Side-chain swaps in a minibinder for a Streptomyces ANTAR domain-containing protein

The target, an ANTAR domain-containing protein from Streptomyces: MGNTEDFIPRSAAEVGGGGTSELERLERENAQLRQAMVSRPVIDQARGMIMALGSCGPGEAWEVLREVSQSSNIKLRLVAVHLVATATGHRPPEVIRRALARSLHVRKLGKE

The starting minibinder: MSAEEELIAQAEENMAKNKEVFEKLMAKMPPGALAAALADDDDDDELYYEVRTYYYLLTFKGESLRFFISWLLSS

Co-folded model of the target and the binder:
Amino acid sequence: MGNTEDFIPRSAAEVGGGGTSELERLERENAQLRQAMVSRPVIDQARGMIMALGSCGPGEAWEVLREVSQSSNIKLRLVAVHLVATATGHRPPEVIRRALARSLHVRKLGKE
Amino acid sequence: MSAEEELIAQAEENMAKNKEVFEKLMAKMPPGALAAALADDDDDDELYYEVRTYYYLLTFKGESLRFFISWLLSS
């Protein structure tokens, strides 16, 4: 004999006891997964992307990131977030693209 | 051949060269170092950042690499 309250029935045909609790759990787990993805070492990921283009090690890739950050006036970790996001189709601000292209060109990275 | 195709080919060649560097680095590390490095999400961990950086370089390929290069060459 359990009467469950409908909090906000958007579909009157769909009423389930404890369903709100399970929805909250799934949403919390989704947020936790997204948080783990955001907390991955994004600076190291961006370094790897720069090293793929150039014949350089992690140290020079770090210097490229610093140059981009300084010339774009965007914090280095945020530059890294933008660069990593390009892997999934995000297009960062143009100021980052220009700064990165200039830094790579000056250092002759990506050419022999 | 397009500029995009040239940069992709260069990136793949760089990856092959850096694979040898990574293997030499891992040979110096204790067993399980890669798994430990990937489990650690601290960007400023001096010990593991090189391991993570090379790992991410070596797995950065295919469609992801094309998206990055296409954006970089856009004007």
């Amino acid at each position: 004999m359990g009467n469950t309250e409908d909090f906000i029935p958007r579909s009157a045909a769909e009423v389930g006891g404890g369903g709100t609790s399970e929805l909250e759990r799934l949403e919390r787990e989704n947020a936790q997964l997204r948080q783990a993805m955001v907390s991955r070492p994004v600076i190291d990921q961006a370094r790897g992307m720069i090293m793929a283009l150039g014949s350089c090690g992690p140290g020079e890739a770090w210097e490229v990131l610093r140059e981009v950050s300084q010339s774009s006036n965007i914090k280095l970790r945020l530059v890294a977030v933008h660069l990593v996001a390009t892997a999934t189709g995000h297009r960062p601000p143009e100021v980052i693209r220009r700064a990165l292209a200039r830094s790579l060109h000056v250092r002759k990275l990506g050419k022999e | 051949m397009s500029a995009e195709e040239e940069l992709i080919a260069q990136a793949e060649e760089n990856m092959a060269k850096n694979k040898e560097v990574f293997e030499k680095l891992m040979a110096k590390m204790p067993p399980g170092a890669l798994a430990a490095a990937l489990a650690d999400d601290d960007d400023d961990d001096e010990l593991y950042y090189e391991v993570r950086t090379y790992y991410y370089l070596l797995t950065f390929k295919g469609e992801s690499l094309r998206f990055f290069i296409s954006w970089l060459l856009s004007s």

Every structure and binding outcome described here was predicted by computation, and none was measured.

The first mutant had glutamine in place of the binder's Asn14, and it was predicted to impair binding severely. From the first helix, the asparagine had hydrogen-bonded to the target's Ser55 and to the backbone of Ala52, Leu53 and Gly54. The mutant could not be placed reliably on the target. Glutamine offers the same amide on a longer stem, so the extra carbon probably pushed that group out of register with its partners. The starting design remained the parent, the best design so far and the base for the next swap.

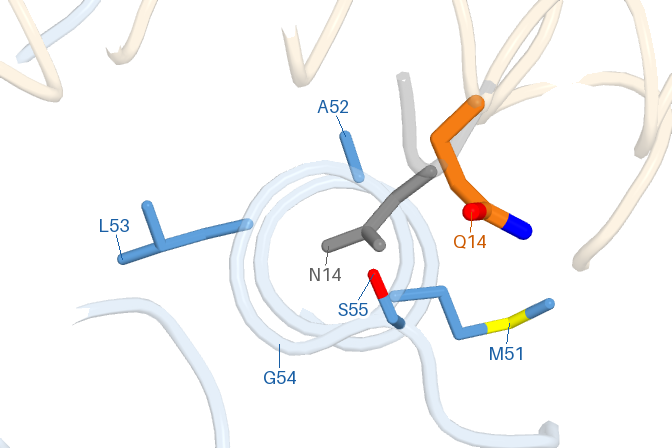
Glutamine (orange) in place of the binder's Asn14 (gray), with target residues Met51 through Ser55 in blue. Each close-up shows one of several predicted models, with close polar atoms joined by dashes; the text counts only contacts that most of the models share.

With glutamate in place of Asp43 and tryptophan in place of Tyr54, the modelled interaction got much weaker. Asp43 sat in a binder loop with no lasting contact, while Tyr54, on the third helix, had rested against the target's Met51 and Pro58. No trustworthy complex emerged. Tryptophan may have been too bulky for that spot, though the two swaps were not tested apart. Neither was kept.

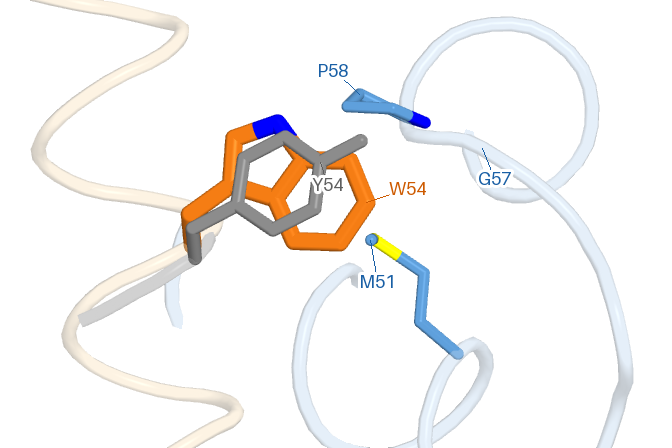
Tryptophan in place of Tyr54, laid onto the parent's pose, beside the target's Met51, Gly57 and Pro58.

Phenylalanine in place of Tyr49 left predicted affinity about the same. The new ring, on the third helix, lay against the target's Arg47 and Pro58 as the old one had, with small contact changes along the binder's first helix. The tyrosine hydroxyl apparently contributed little, and the parent stayed.

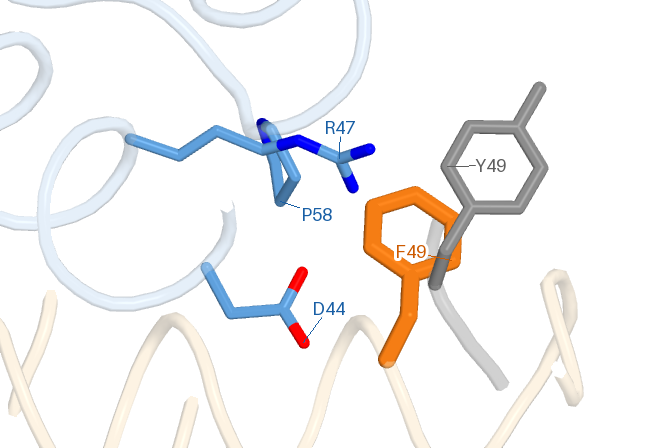
Phenylalanine in place of Tyr49, near the target's Asp44, Arg47 and Pro58.

A mutant with proline in place of Phe60 was expected to be a far weaker binder. Phe60 had reached from the loop between the third and fourth helices to cover the target's Met49 and Ala52, and the mutant had no dependable docked position. Proline both removes the large hydrophobic ring and restricts the backbone, and either could have been responsible. The swap was dropped.

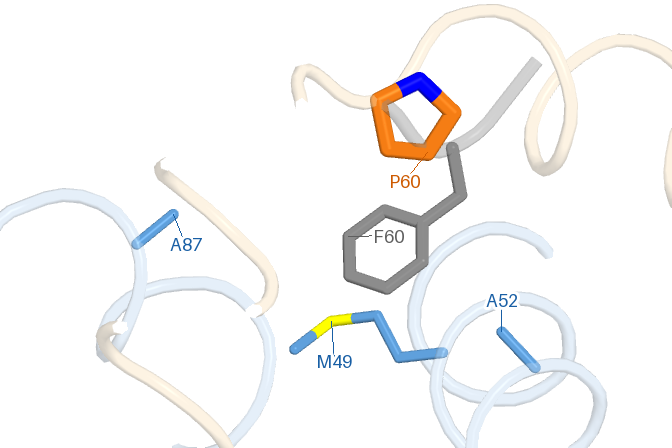
Proline in place of Phe60, with the target's Met49, Ala52 and Ala87.

Predicted binding was weaker with phenylalanine in place of Leu7. This first-helix leucine had only grazed the target's Gly110, whereas the ring met Leu53 and Lys111. Further along the helix, however, the binder's Ala11 left the target's Ala52, and Asn14 still touched the target's Ser55 but no longer hydrogen-bonded to it. The larger side chain may have won its own contacts by nudging the helix away from better ones. Leucine was retained.

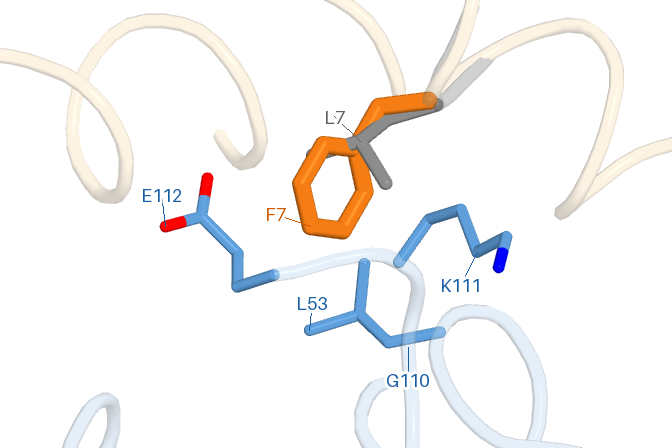
Phenylalanine in place of Leu7, with the parent laid onto the new pose, near the target's Leu53, Gly110, Lys111 and Glu112.

Arginine in place of Tyr49 was predicted to improve binding greatly. The tyrosine's packing against the target's Arg47 and Pro58 gave way to a positive charge close to Arg47, which would normally be repulsive. The binder's Asn14 also lost its hydrogen bond to the backbone of the target's Leu53. These contacts did not explain the gain. The mutant became the new parent.

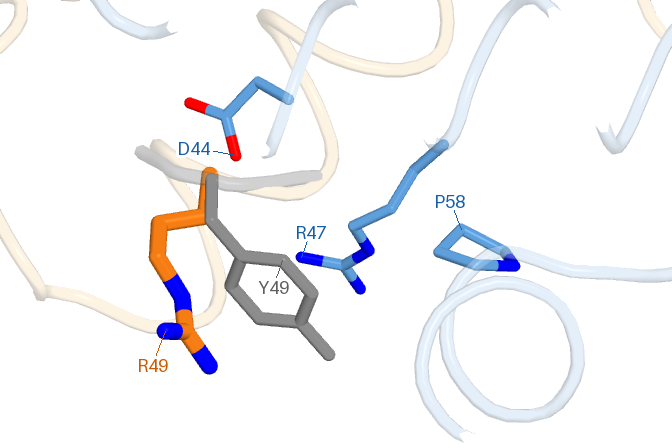
Arginine in place of Tyr49, with the target's Asp44, Arg47 and Pro58.

Next came isoleucine in place of Tyr56 together with glutamine in place of Phe68, and predicted affinity decreased sharply. Tyr56, on the third helix, had lain across the target's Pro41, Asp44 and Gln45. Phe68, on the fourth, had sat against a greasy patch formed by the target's Met49, Leu53 and Leu100. With both rings gone, the binding pose was uncertain. Isoleucine has less reach than tyrosine and glutamine is a polar partner for such a patch, so either could have hurt. The parent was unchanged.

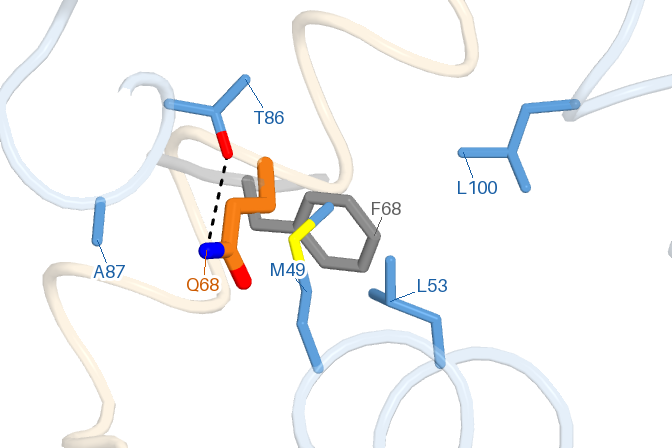
Glutamine in place of Phe68, among the target's Met49, Leu53, Thr86, Ala87 and Leu100.

Glutamate in place of Phe68, as a lone swap, made the modelled interaction far weaker. The ring's packing on the target's Met49, Leu53 and Leu100 was not replaced by any credible arrangement. Burying a carboxylate among nonpolar side chains strips away its water and offers nothing in return. Together with the previous mutant, this suggested that position 68 needed a hydrophobic residue, and phenylalanine stayed.

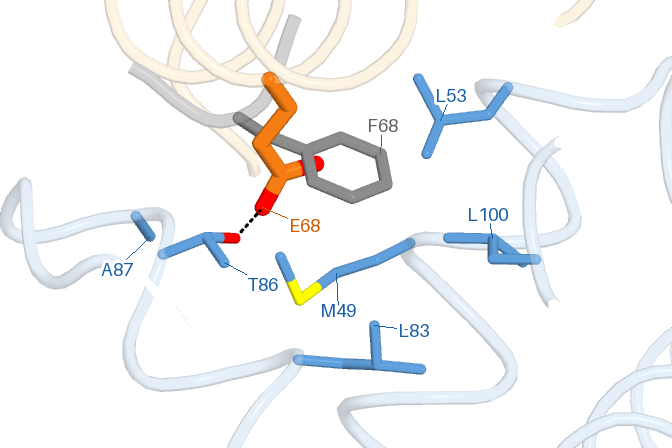
Glutamate in place of Phe68, with the target's Met49, Leu53, Leu83, Thr86, Ala87 and Leu100.

Leucine in place of Glu50 and lysine in place of Arg52 made little difference to predicted binding. Both sat on the third helix. Leucine touched the target's Pro58 as glutamate had, and lysine preserved the salt bridge to the target's Asp44, though not arginine's contact with Pro41. The binder's Thr53 also slipped off Pro58. Either positive side chain seemed able to serve Asp44, but the pair was not carried forward.

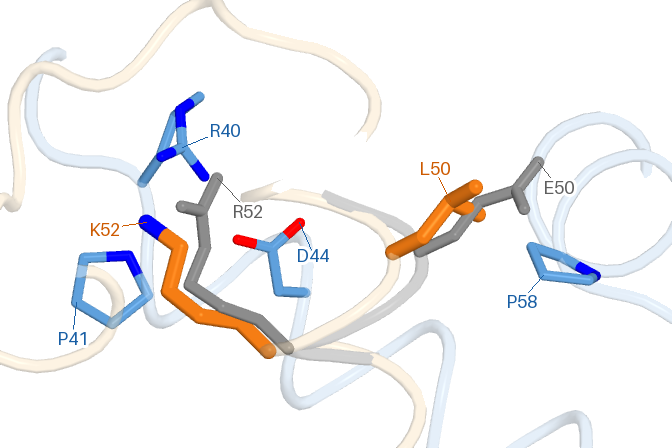
Lysine in place of Arg52 and leucine in place of Glu50, with the target's Arg40, Pro41, Asp44 and Pro58.

The mutant with lysine in place of Glu13 and phenylalanine in place of Leu57 was expected to be a much weaker binder. Position 13, on the first helix, had no stable hold on the target either way. Phe57, on the third, met the same target residues as leucine, Gly48, Met51 and Ala52, and the binder's Asp41 gained a contact with the target's Arg40. The contacts alone did not account for the loss. A rigid ring may have crowded the closely facing target helix, but the charge reversal at 13 could not be ruled out. Both swaps were discarded.

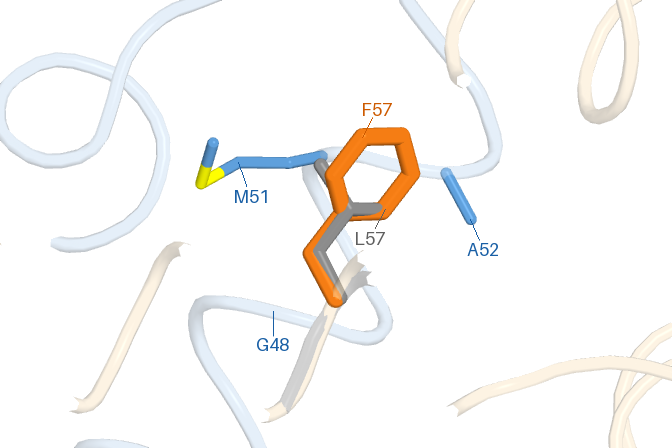
Phenylalanine in place of Leu57, facing the target's Gly48, Met51 and Ala52.

Predicted affinity increased with methionine in place of Leu57 and arginine in place of Phe67. Methionine kept leucine's contacts with the target's Gly48, Met51 and Ala52, and its flexible chain may have fitted where a ring did not. On the fourth helix, Phe67 had lain over the target's Ala87, Thr88 and Gly89, where a helix ends. Arginine hydrogen-bonded to the backbone of Ala87, plausibly because helix ends leave carbonyl groups free.

Elsewhere, the binder's Met15 reached the target's Ala52, Asn18 hydrogen-bonded to the backbone of Cys56, and Phe68 picked up Thr86. The binder's Gln10 and Asn14 lost hydrogen bonds to the target's Leu53 and Ser55, respectively, and Thr53 lost touch with Pro58. Neither swap could be credited alone, and both went into the new parent.

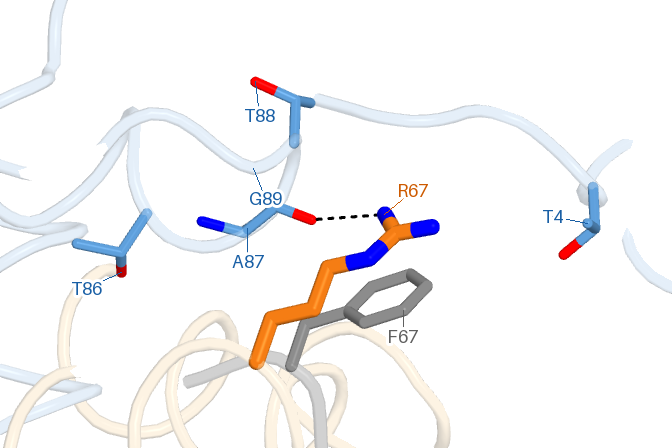
Arginine in place of Phe67, near the target's Thr4 and Thr86 through Gly89.

Alanine in place of Ser64 and tyrosine in place of Leu72, both on the fourth helix, gave stronger predicted binding. Alanine sat against the target's Ala87 just as serine had. Leu72 had touched the target's Leu100 and Ala101 and made a backbone hydrogen bond to Arg97. Tyrosine gave up that bond but extended the packing to Leu53 and Leu104.

The binder's Leu7 also reached the target's Leu53 and Asn14 regained its bond to Ser55, while Met57 and Ile69 lost the target's Ala52 and Leu53, respectively. Broader hydrophobic coverage was a reasonable explanation, although alanine's preference for helices could also have helped. This mutant took over as the parent.

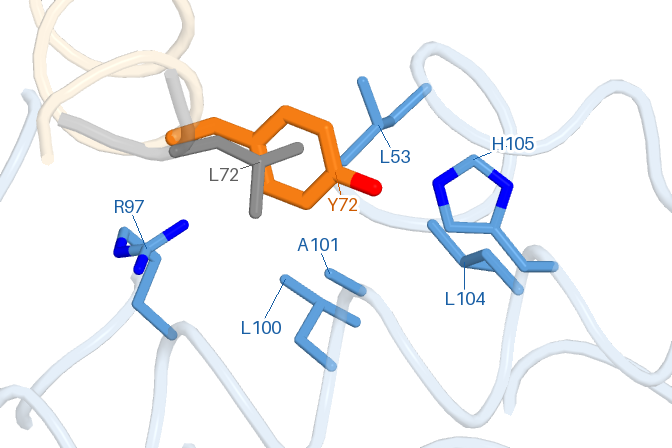
Tyrosine in place of Leu72, with the target's Leu53, Arg97, Leu100, Ala101, Leu104 and His105.

The modelled interaction held steady with phenylalanine in place of Tyr54. Both rings rested on the target's Met51 and Pro58, which suggested that the six-membered ring did the work and the hydroxyl was dispensable. The parent kept its tyrosine.

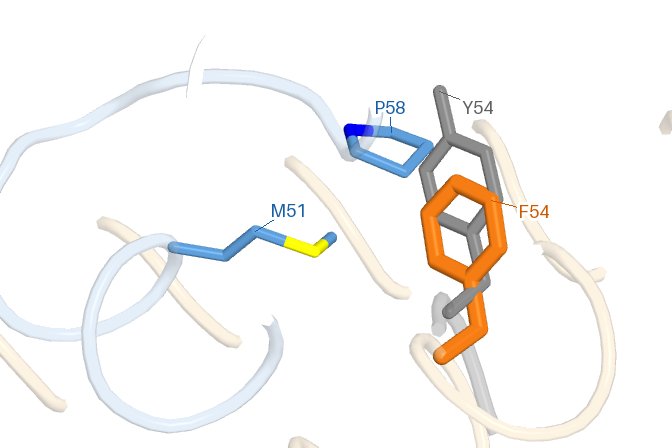
Phenylalanine in place of Tyr54, beside the target's Met51 and Pro58.

Asparagine in place of Thr53, paired with lysine in place of Arg66, neither raised nor lowered predicted affinity appreciably. Position 66, on the fourth helix, stayed clear of the target. Thr53, on the third, had packed against the target's Arg47 and Met51. Asparagine traded Met51 for Pro58 and formed hydrogen bonds to Asp44 and Arg47. The binder's Asp42, Arg49 and Met57 gained contacts, while Ala11 and Asn18 lost theirs with the target's Ala52 and Met51. The new hydrogen bonds may have just repaid the lost packing and displaced water. The swaps were left behind.

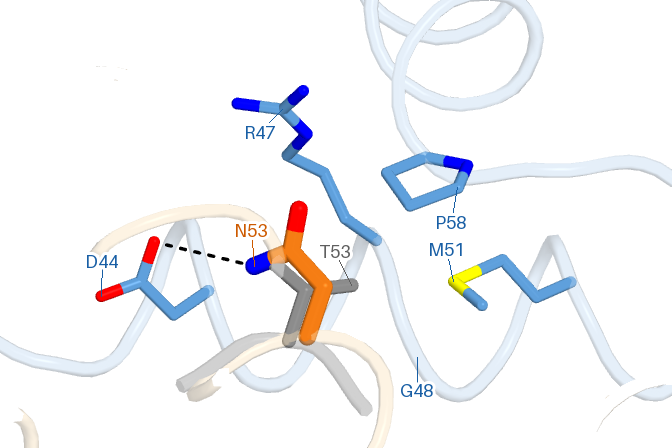
Asparagine in place of Thr53, with the target's Asp44, Arg47, Gly48, Met51 and Pro58.

Histidine in place of Glu63 and aspartate in place of Tyr72 were predicted to impair binding heavily. Neither residue at 63, on the fourth helix, engaged the target consistently. Where tyrosine had covered the target's Leu53, Leu100, Ala101 and Leu104, the short, charged aspartate only skimmed Leu53, Arg97 and Leu100. The binder's Leu7 lost the target's Leu53, and Ser74 lost its backbone hydrogen bond to Arg97. Uncovering that hydrophobic surface was the likelier cause, though it was not isolated. The parent stood.

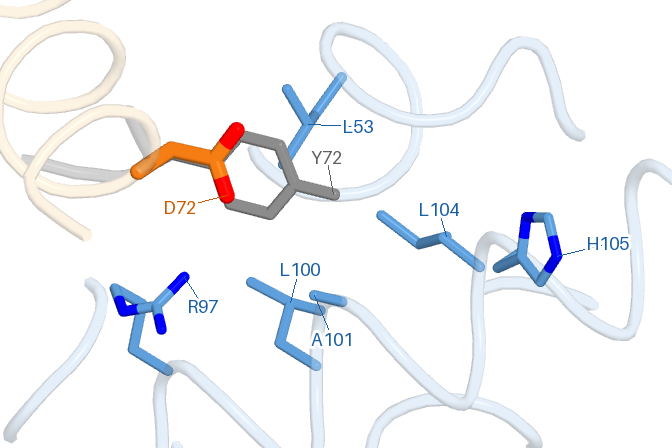
Aspartate in place of Tyr72, with the target's Leu53, Arg97, Leu100, Ala101, Leu104 and His105.

With lysine in place of Arg49, predicted binding was essentially unchanged. In this parent, arginine only brushed the target's Asp44 and Arg47, and lysine did the same. Position 49 thus seemed to favor a flexible, positive side chain over an aromatic one, for reasons the direct contacts did not reveal. Arginine was kept.

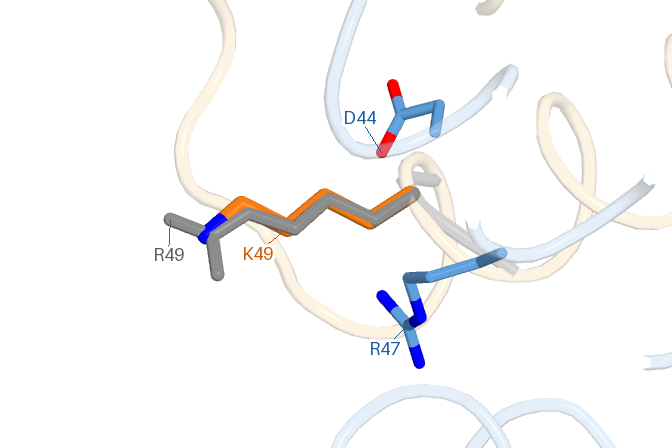
Lysine in place of Arg49, with the parent laid onto the new pose, near the target's Asp44 and Arg47.

The best design overall carried arginine in place of Tyr49, methionine in place of Leu57, alanine in place of Ser64, arginine in place of Phe67 and tyrosine in place of Leu72. Its interface was modelled with confidence, and it was expected to be a far stronger binder than the starting design.

Its sequence: MSAEEELIAQAEENMAKNKEVFEKLMAKMPPGALAAALADDDDDDELYREVRTYYYMLTFKGEALRRFISWYLSS

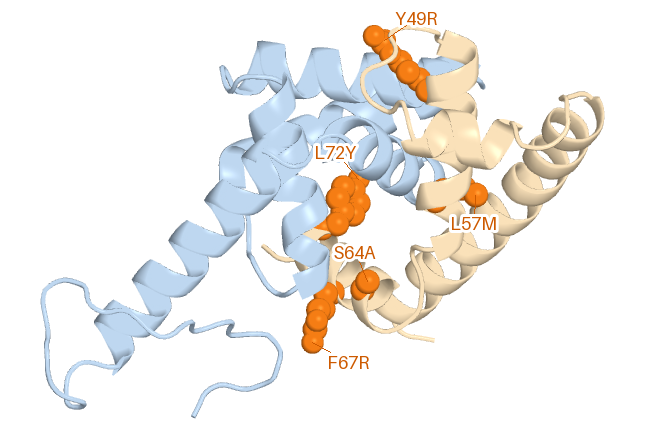
The whole final complex, with the target in pale blue, the binder in pale orange and the side chains that differ from the start as orange spheres.

Against this target, the predictions favored large hydrophobic side chains over Met49, Leu53, Leu100 and Leu104, supplied by the binder's Phe60, Phe68 and Tyr72. The binder's Trp71, never swapped, lay alongside in a pocket including the target's Leu83, Pro92, Ile96 and Leu100. On the third helix, the favored designs had tyrosine or phenylalanine at 54 for the target's Met51 and Pro58, a flexible hydrophobic chain at 57 over Gly48, and Tyr56 across Pro41, Asp44 and Gln45.

Among polar residues, the predictions favored asparagine at binder position 14 for the target's Ala52 backbone and Ser55, and arginine or lysine at 49 and 52, the latter position pairing with the target's Asp44. The best design also had Glu46 pairing with the target's Arg47 and Arg67 bonding to the backbone of Ala87. The predictions argued against a longer amide at 14, a ring at 7, proline at 60 and a negative charge at 68. With less certainty, since these came in pairs, they also disfavored tryptophan at 54, phenylalanine at 57, aspartate at 72, and isoleucine at 56 combined with glutamine at 68.